# Minibinder mutations against an acyl carrier protein

The target was the acyl carrier protein of Burkholderia ubonensis.

Target sequence: MNPEMKFDHAATEAAVIAMLSELLGIPAAQINGEHRLLEDLALDSLEIIELAMELEDRWNVVIGRPQLEAIVTVRDVAMLLERPDK

Starting binder sequence: MEERFKNFLELSSDALKEKGAKLIKYGNYYPEDGPTYAFFVRFKGGLDIYLLRKDDNLYLFIYRNYLLIESYEFSFDDYKEAYRNIKELLKQ

All structures and binding effects described here were predicted by computation, and none was measured.

## 1. Y66E and Y83H

Binder Y66 lay in a loop without stable target contacts. Y83, in helix 2, packed against target L46, I49 and M53 and hydrogen-bonded to the L46 backbone. The predicted effect was positive, and the variant became the current lead. H83 kept these contacts and added target E50, although binder L11 lost its contact with target G64, and A15 its hydrogen bond to target S45. Since E66 made no lasting contact, a better fit of the smaller ring was a plausible but unisolated cause.

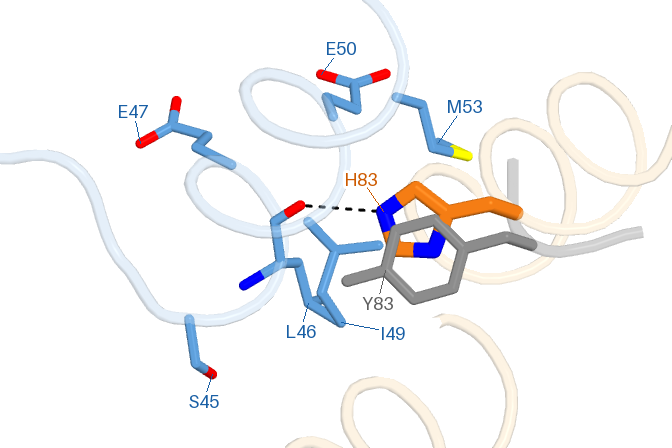
Y83H near target L46, I49, E50 and M53, with the old side chain gray, the new one orange and target residues blue. Each close-up shows one of several predicted models, with close polar atoms joined by dashes; the description keeps to bonds found in a majority of the models.

## 2. E18A and K80I

Binder E18, in helix 1, only grazed target S45, while K80, in helix 2, packed on target M53 and formed salt bridges with E54 and D57. The pair was predicted to be harmful and was dropped. No reliable binding pose emerged, but removing a positive charge from beside two acids may have contributed.

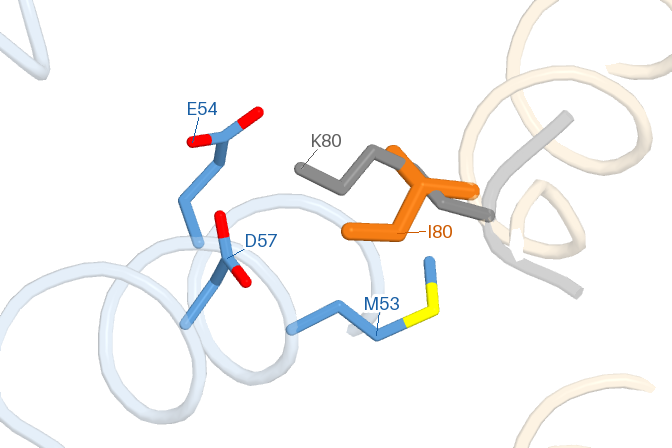
K80I with target M53, E54 and D57.

## 3. S12M and Y79R

In binder helix 1, S12 scarcely reached target I49; in helix 2, Y79 rested on target M53. These mutations were predicted to be helpful, and both entered the current lead. M12 packed against target L46 and I49, though H83 stopped packing on L46. R79 retained M53 and added salt bridges to target E56 and D57. Fuller hydrophobic coverage and better charge pairing could each have helped.

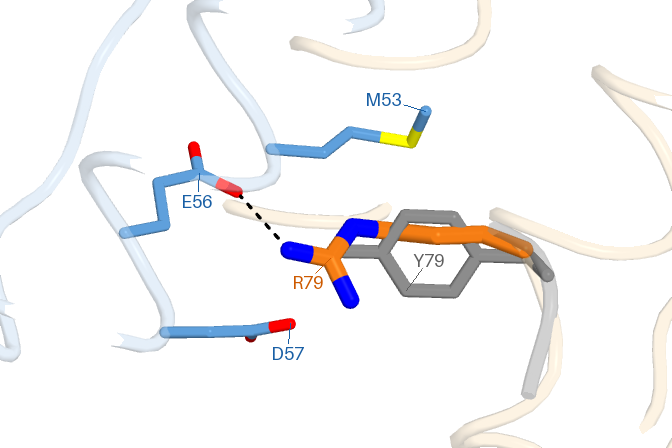
Y79R with target M53, E56 and D57.

## 4. A15E and K87T

Binder A15, in helix 1, sat against target S45. K87, in helix 2, touched target L46 and paired with E50. The predicted effect was strongly negative, so neither mutation was kept. E15 hydrogen-bonded to S45 and packed on S45, L46 and I49, while T87 retained only L46. The E50 bridge disappeared, as did that between binder K19 and target D44. These losses, and a carboxylate pressed against hydrophobic residues, probably outweighed the added contacts.

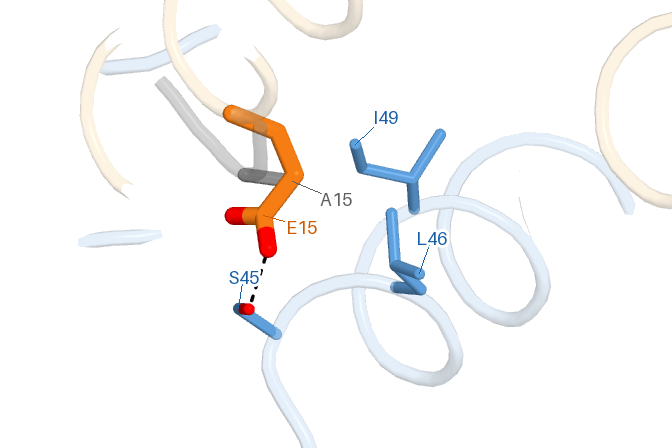
A15E with target S45, L46 and I49.

## 5. N7Q and K19Q

Both positions lay in binder helix 1, where N7 contacted target I63 and G64, and K19 bridged to target D44 and touched L46. The variant was predicted to be very harmful and was rejected. Q7 held only G64, and Q19 only L46. Binder E3 and K87 also lost packing, although R4 gained a bridge to target E56. Losing the D44 charge pair or the fit against the target loop could explain the decline.

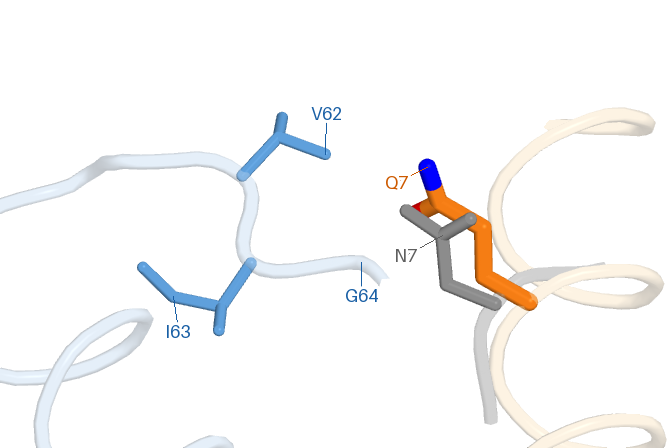
N7Q with target V62, I63 and G64.

## 6. E18A and R79E

In the current lead, binder E18 hydrogen-bonded to target S45, and R79 packed on target M53 while pairing with E56 and D57. The predicted effect was negative, leaving the lead unchanged. A18 and E79 made only marginal contact with S45 and M53, respectively, though binder A15 gained contacts with target S45 and I49. Repulsion between E79 and the target's acids was a likely cause, but the lost hydrogen bond may also have mattered.

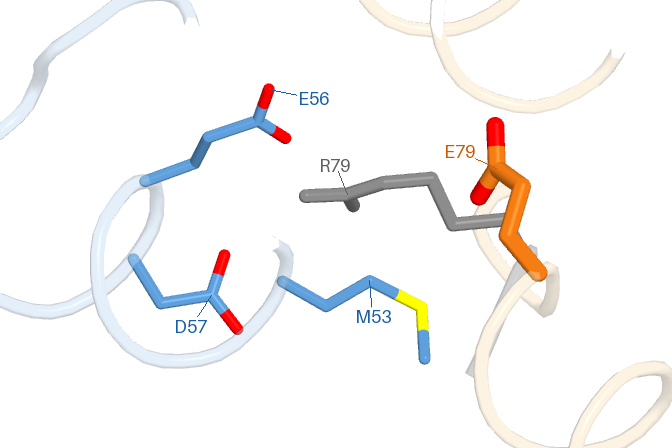
R79E with target M53, E56 and D57.

## 7. E10D and R79Y

Binder E10, in helix 1, packed and formed a salt bridge with target R65; R79 engaged target M53, E56 and D57. Together the mutations were predicted to be harmful and were not retained. D10 preserved its R65 contacts and added a hydrogen bond through its backbone, while binder N7 lost target G64. Y79 kept M53 and hydrogen-bonded to E56 but could form neither salt bridge, which suggested that a positive charge suited this position.

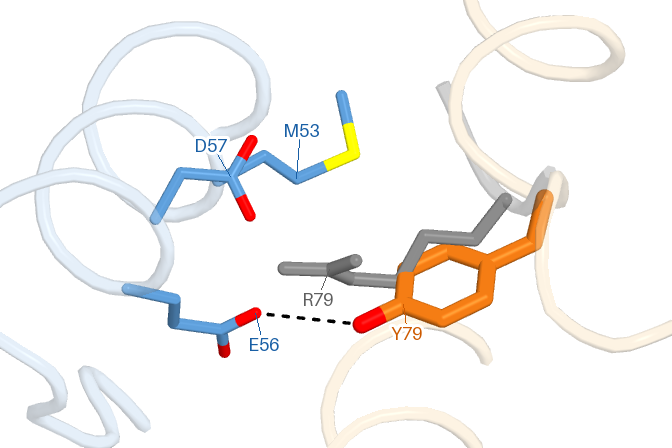
R79Y with target M53, E56 and D57.

## 8. F8L and E10Y

Binder F8, in helix 1, lay against target I49 and M53, and E10 paired with target R65. A large negative effect was predicted, and the current lead stood. L8 hardly reached either partner, and Y10 traded the salt bridge for a hydrogen bond. Binder H83 regained packing on target L46. Leucine was probably too small to replace the ring, though its effect could not be separated from the lost charge.

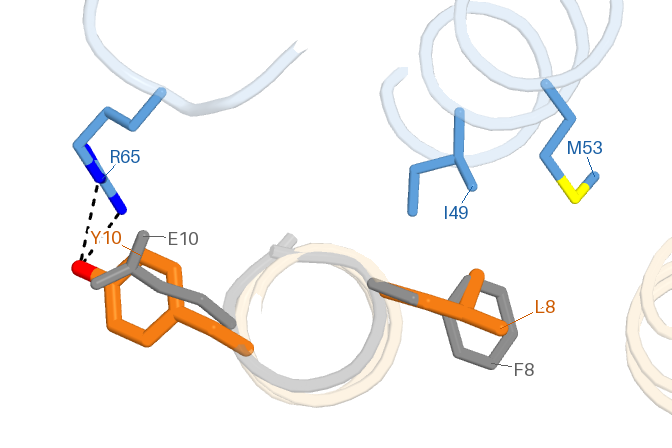
F8L and E10Y with target I49, M53 and R65.

## 9. F8T and E10Y

Here threonine replaced the binder ring that covered target I49 and M53, and tyrosine again replaced the acid facing target R65. This combination was predicted to be severely harmful and was discarded. The complex could not be modelled with confidence. A small polar residue would presumably leave the hydrophobic patch poorly covered, although E10Y might have caused harm in both variants.

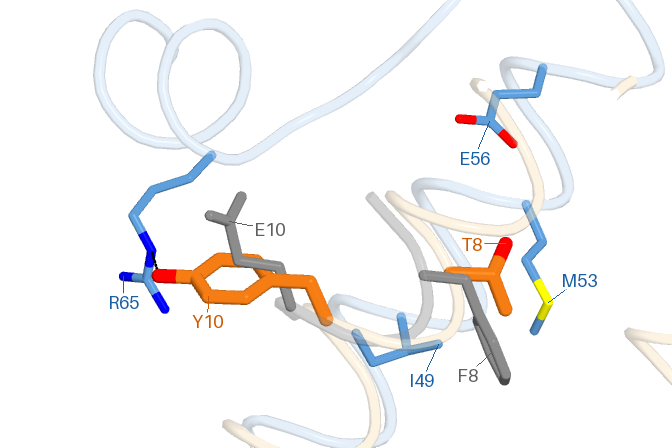
F8T and E10Y with target I49, M53, E56 and R65.

## 10. E10R and R79E

These mutations reversed two binder charges: E10, which paired with target R65, and R79, which paired with target E56 and D57. Their predicted effect was strongly negative, and the current lead was retained. No dependable pose was obtained. In the earlier orientation, both new residues would have faced like charges, making repulsion a reasonable inference.

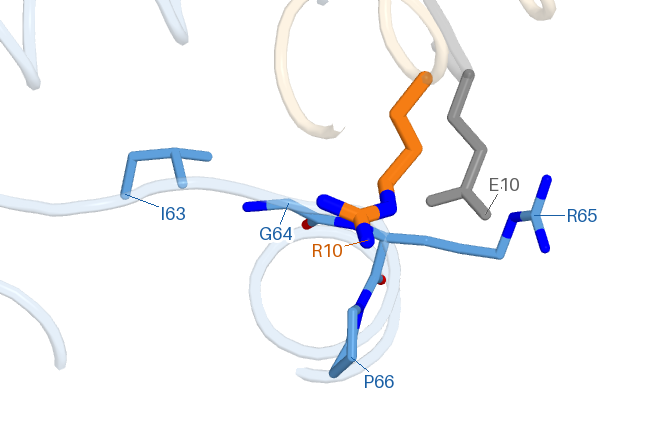
E10R near target I63, G64, R65 and P66, with the variant superimposed on the earlier design's pose.

## 11. N7L and L11Y

Binder N7 rested on target I63 and G64. L11, one turn along helix 1, packed against target I49, R65 and L68. Predicted to be very harmful, the pair was set aside. L7 merely brushed target V62, I63 and G64, whereas Y11 kept its partners and hydrogen-bonded to the R65 backbone. Binder R4 and H83 gained contacts, and E3 lost target V62. Poorer fit along the loop was possible, but the contacts did not explain so large a decline.

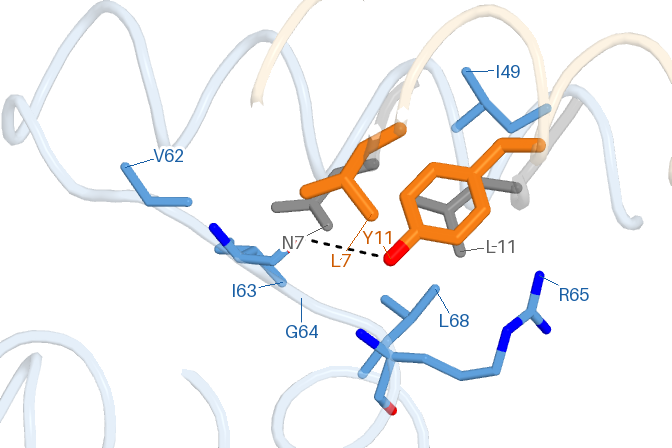
N7L and L11Y with target I49, V62, I63, G64, R65 and L68.

## 12. F8A and M12Q

Binder F8 covered target I49 and M53, while M12 covered target L46 and I49. The predicted effect was again sharply negative, and neither mutation was carried forward. The binder's placement was uncertain. Removing the ring and making its neighbour polar probably stripped much of the hydrophobic packing around I49.

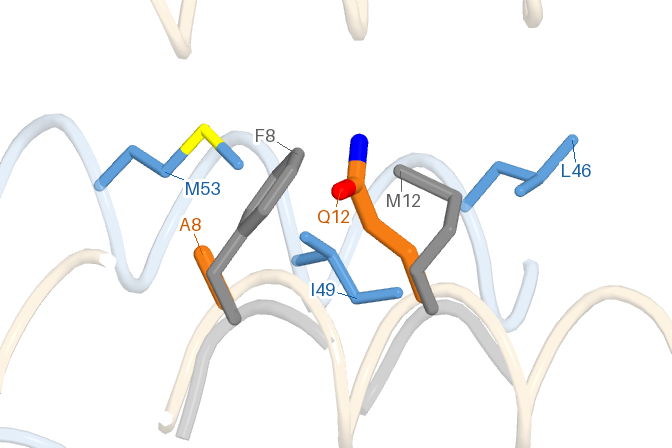
F8A and M12Q with target L46, I49 and M53.

## 13. H83I

Binder H83 packed on target I49, E50 and M53 and hydrogen-bonded to the L46 backbone. This single mutation was predicted to be helpful and joined the current lead. I83 gave up the hydrogen bond and M53 but packed against L46, I49 and E50. Elsewhere, binder R4 gained a salt bridge to target E56, A15 a hydrogen bond to target S45, and R79 one to the target M53 backbone. A compact hydrophobic side chain apparently seated the binder better than a polar ring.

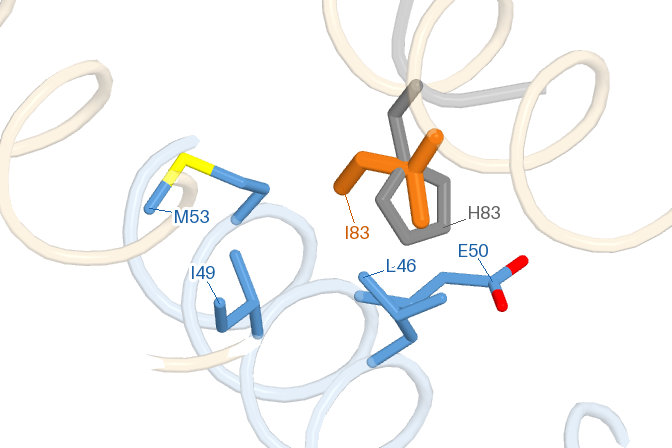
H83I with target L46, I49, E50 and M53.

## 14. R4L

Near the start of binder helix 1, R4 bridged to target E56 and D57 and touched V62. The predicted effect of leucine was negative, so arginine stayed. L4 kept only V62. Binder E3 and N7 lost their packing on the target loop, although N7 gained a hydrogen bond to the I63 backbone. The salt bridges probably helped anchor this end of the helix.

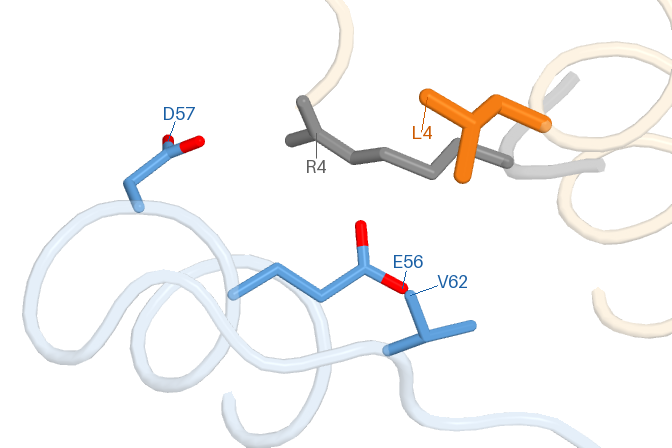
R4L with target E56, D57 and V62.

## 15. S13Q

Binder S13, in helix 1, had no persistent target contact. The mutation was predicted to be essentially neutral and was not adopted. Q13 likewise stayed clear of the target, which probably explained the tolerance.

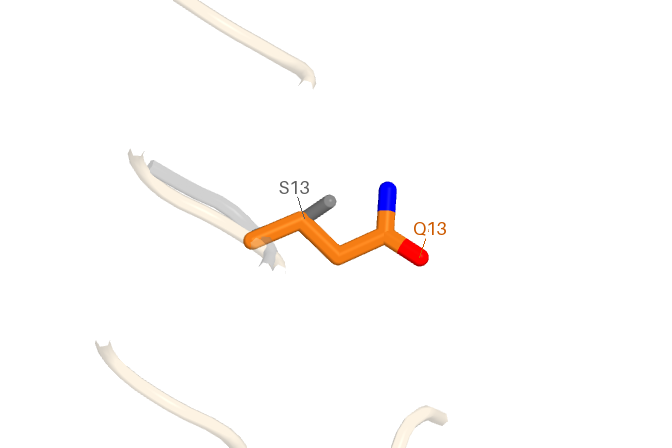
S13Q, with no target residue close enough to be drawn.

## 16. R4V and D14N

Binder R4 engaged target E56, D57 and V62, and D14, further along helix 1, formed a salt bridge with target R65. The variant was predicted to be highly harmful and was rejected. V4 had no stable contact, and N14 only skimmed R65. Binder E3 and N7 again lost their loop packing, while K80 gained packing on target E54. Losing charge pairs at two separate points probably loosened the helix.

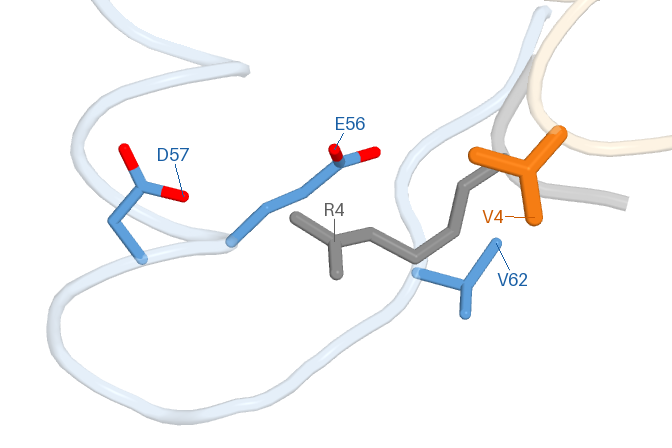
R4V with target E56, D57 and V62.

## The resulting design

The best design was variant 13, carrying S12M, Y66E, Y79R and Y83I. It was predicted to be far better than the starting binder, and its interface was modelled with confidence.

Final binder sequence: MEERFKNFLELMSDALKEKGAKLIKYGNYYPEDGPTYAFFVRFKGGLDIYLLRKDDNLYLFIYRNELLIESYEFSFDDRKEAIRNIKELLKQ

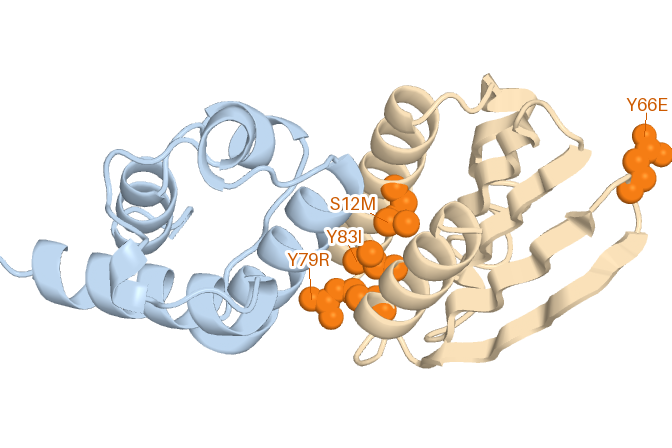
The final complex, with the target pale blue, the binder pale orange and side chains that differ from the start as orange spheres.

## What the predictions favored

The predictions favored hydrophobic coverage of target L46, I49, M53 and L68 by binder F8, L11, M12 and I83, with small A15 against target S45. Around this core, they favored positive binder residues facing the target's acids: R4 and R79 at E56 and D57, K80 at E54 and D57, R84 and K87 at E50, and K19 at D44. Target R65 was best met by an acid, notably binder D14, and the target's I63 and G64 by binder N7. Variants replacing binder E10 or E18 also fared worse, although E10 was not among the final contacts.

The predictions argued against shrinking F8, enlarging L11, placing polar or charged groups at positions 12 and 15, and removing or reversing paired charges. Extra hydrogen bonds did not reliably compensate. Only the preferences for isoleucine over histidine at 83 and arginine over leucine at 4 were isolated; the others were inferred from paired mutations or modelled contacts.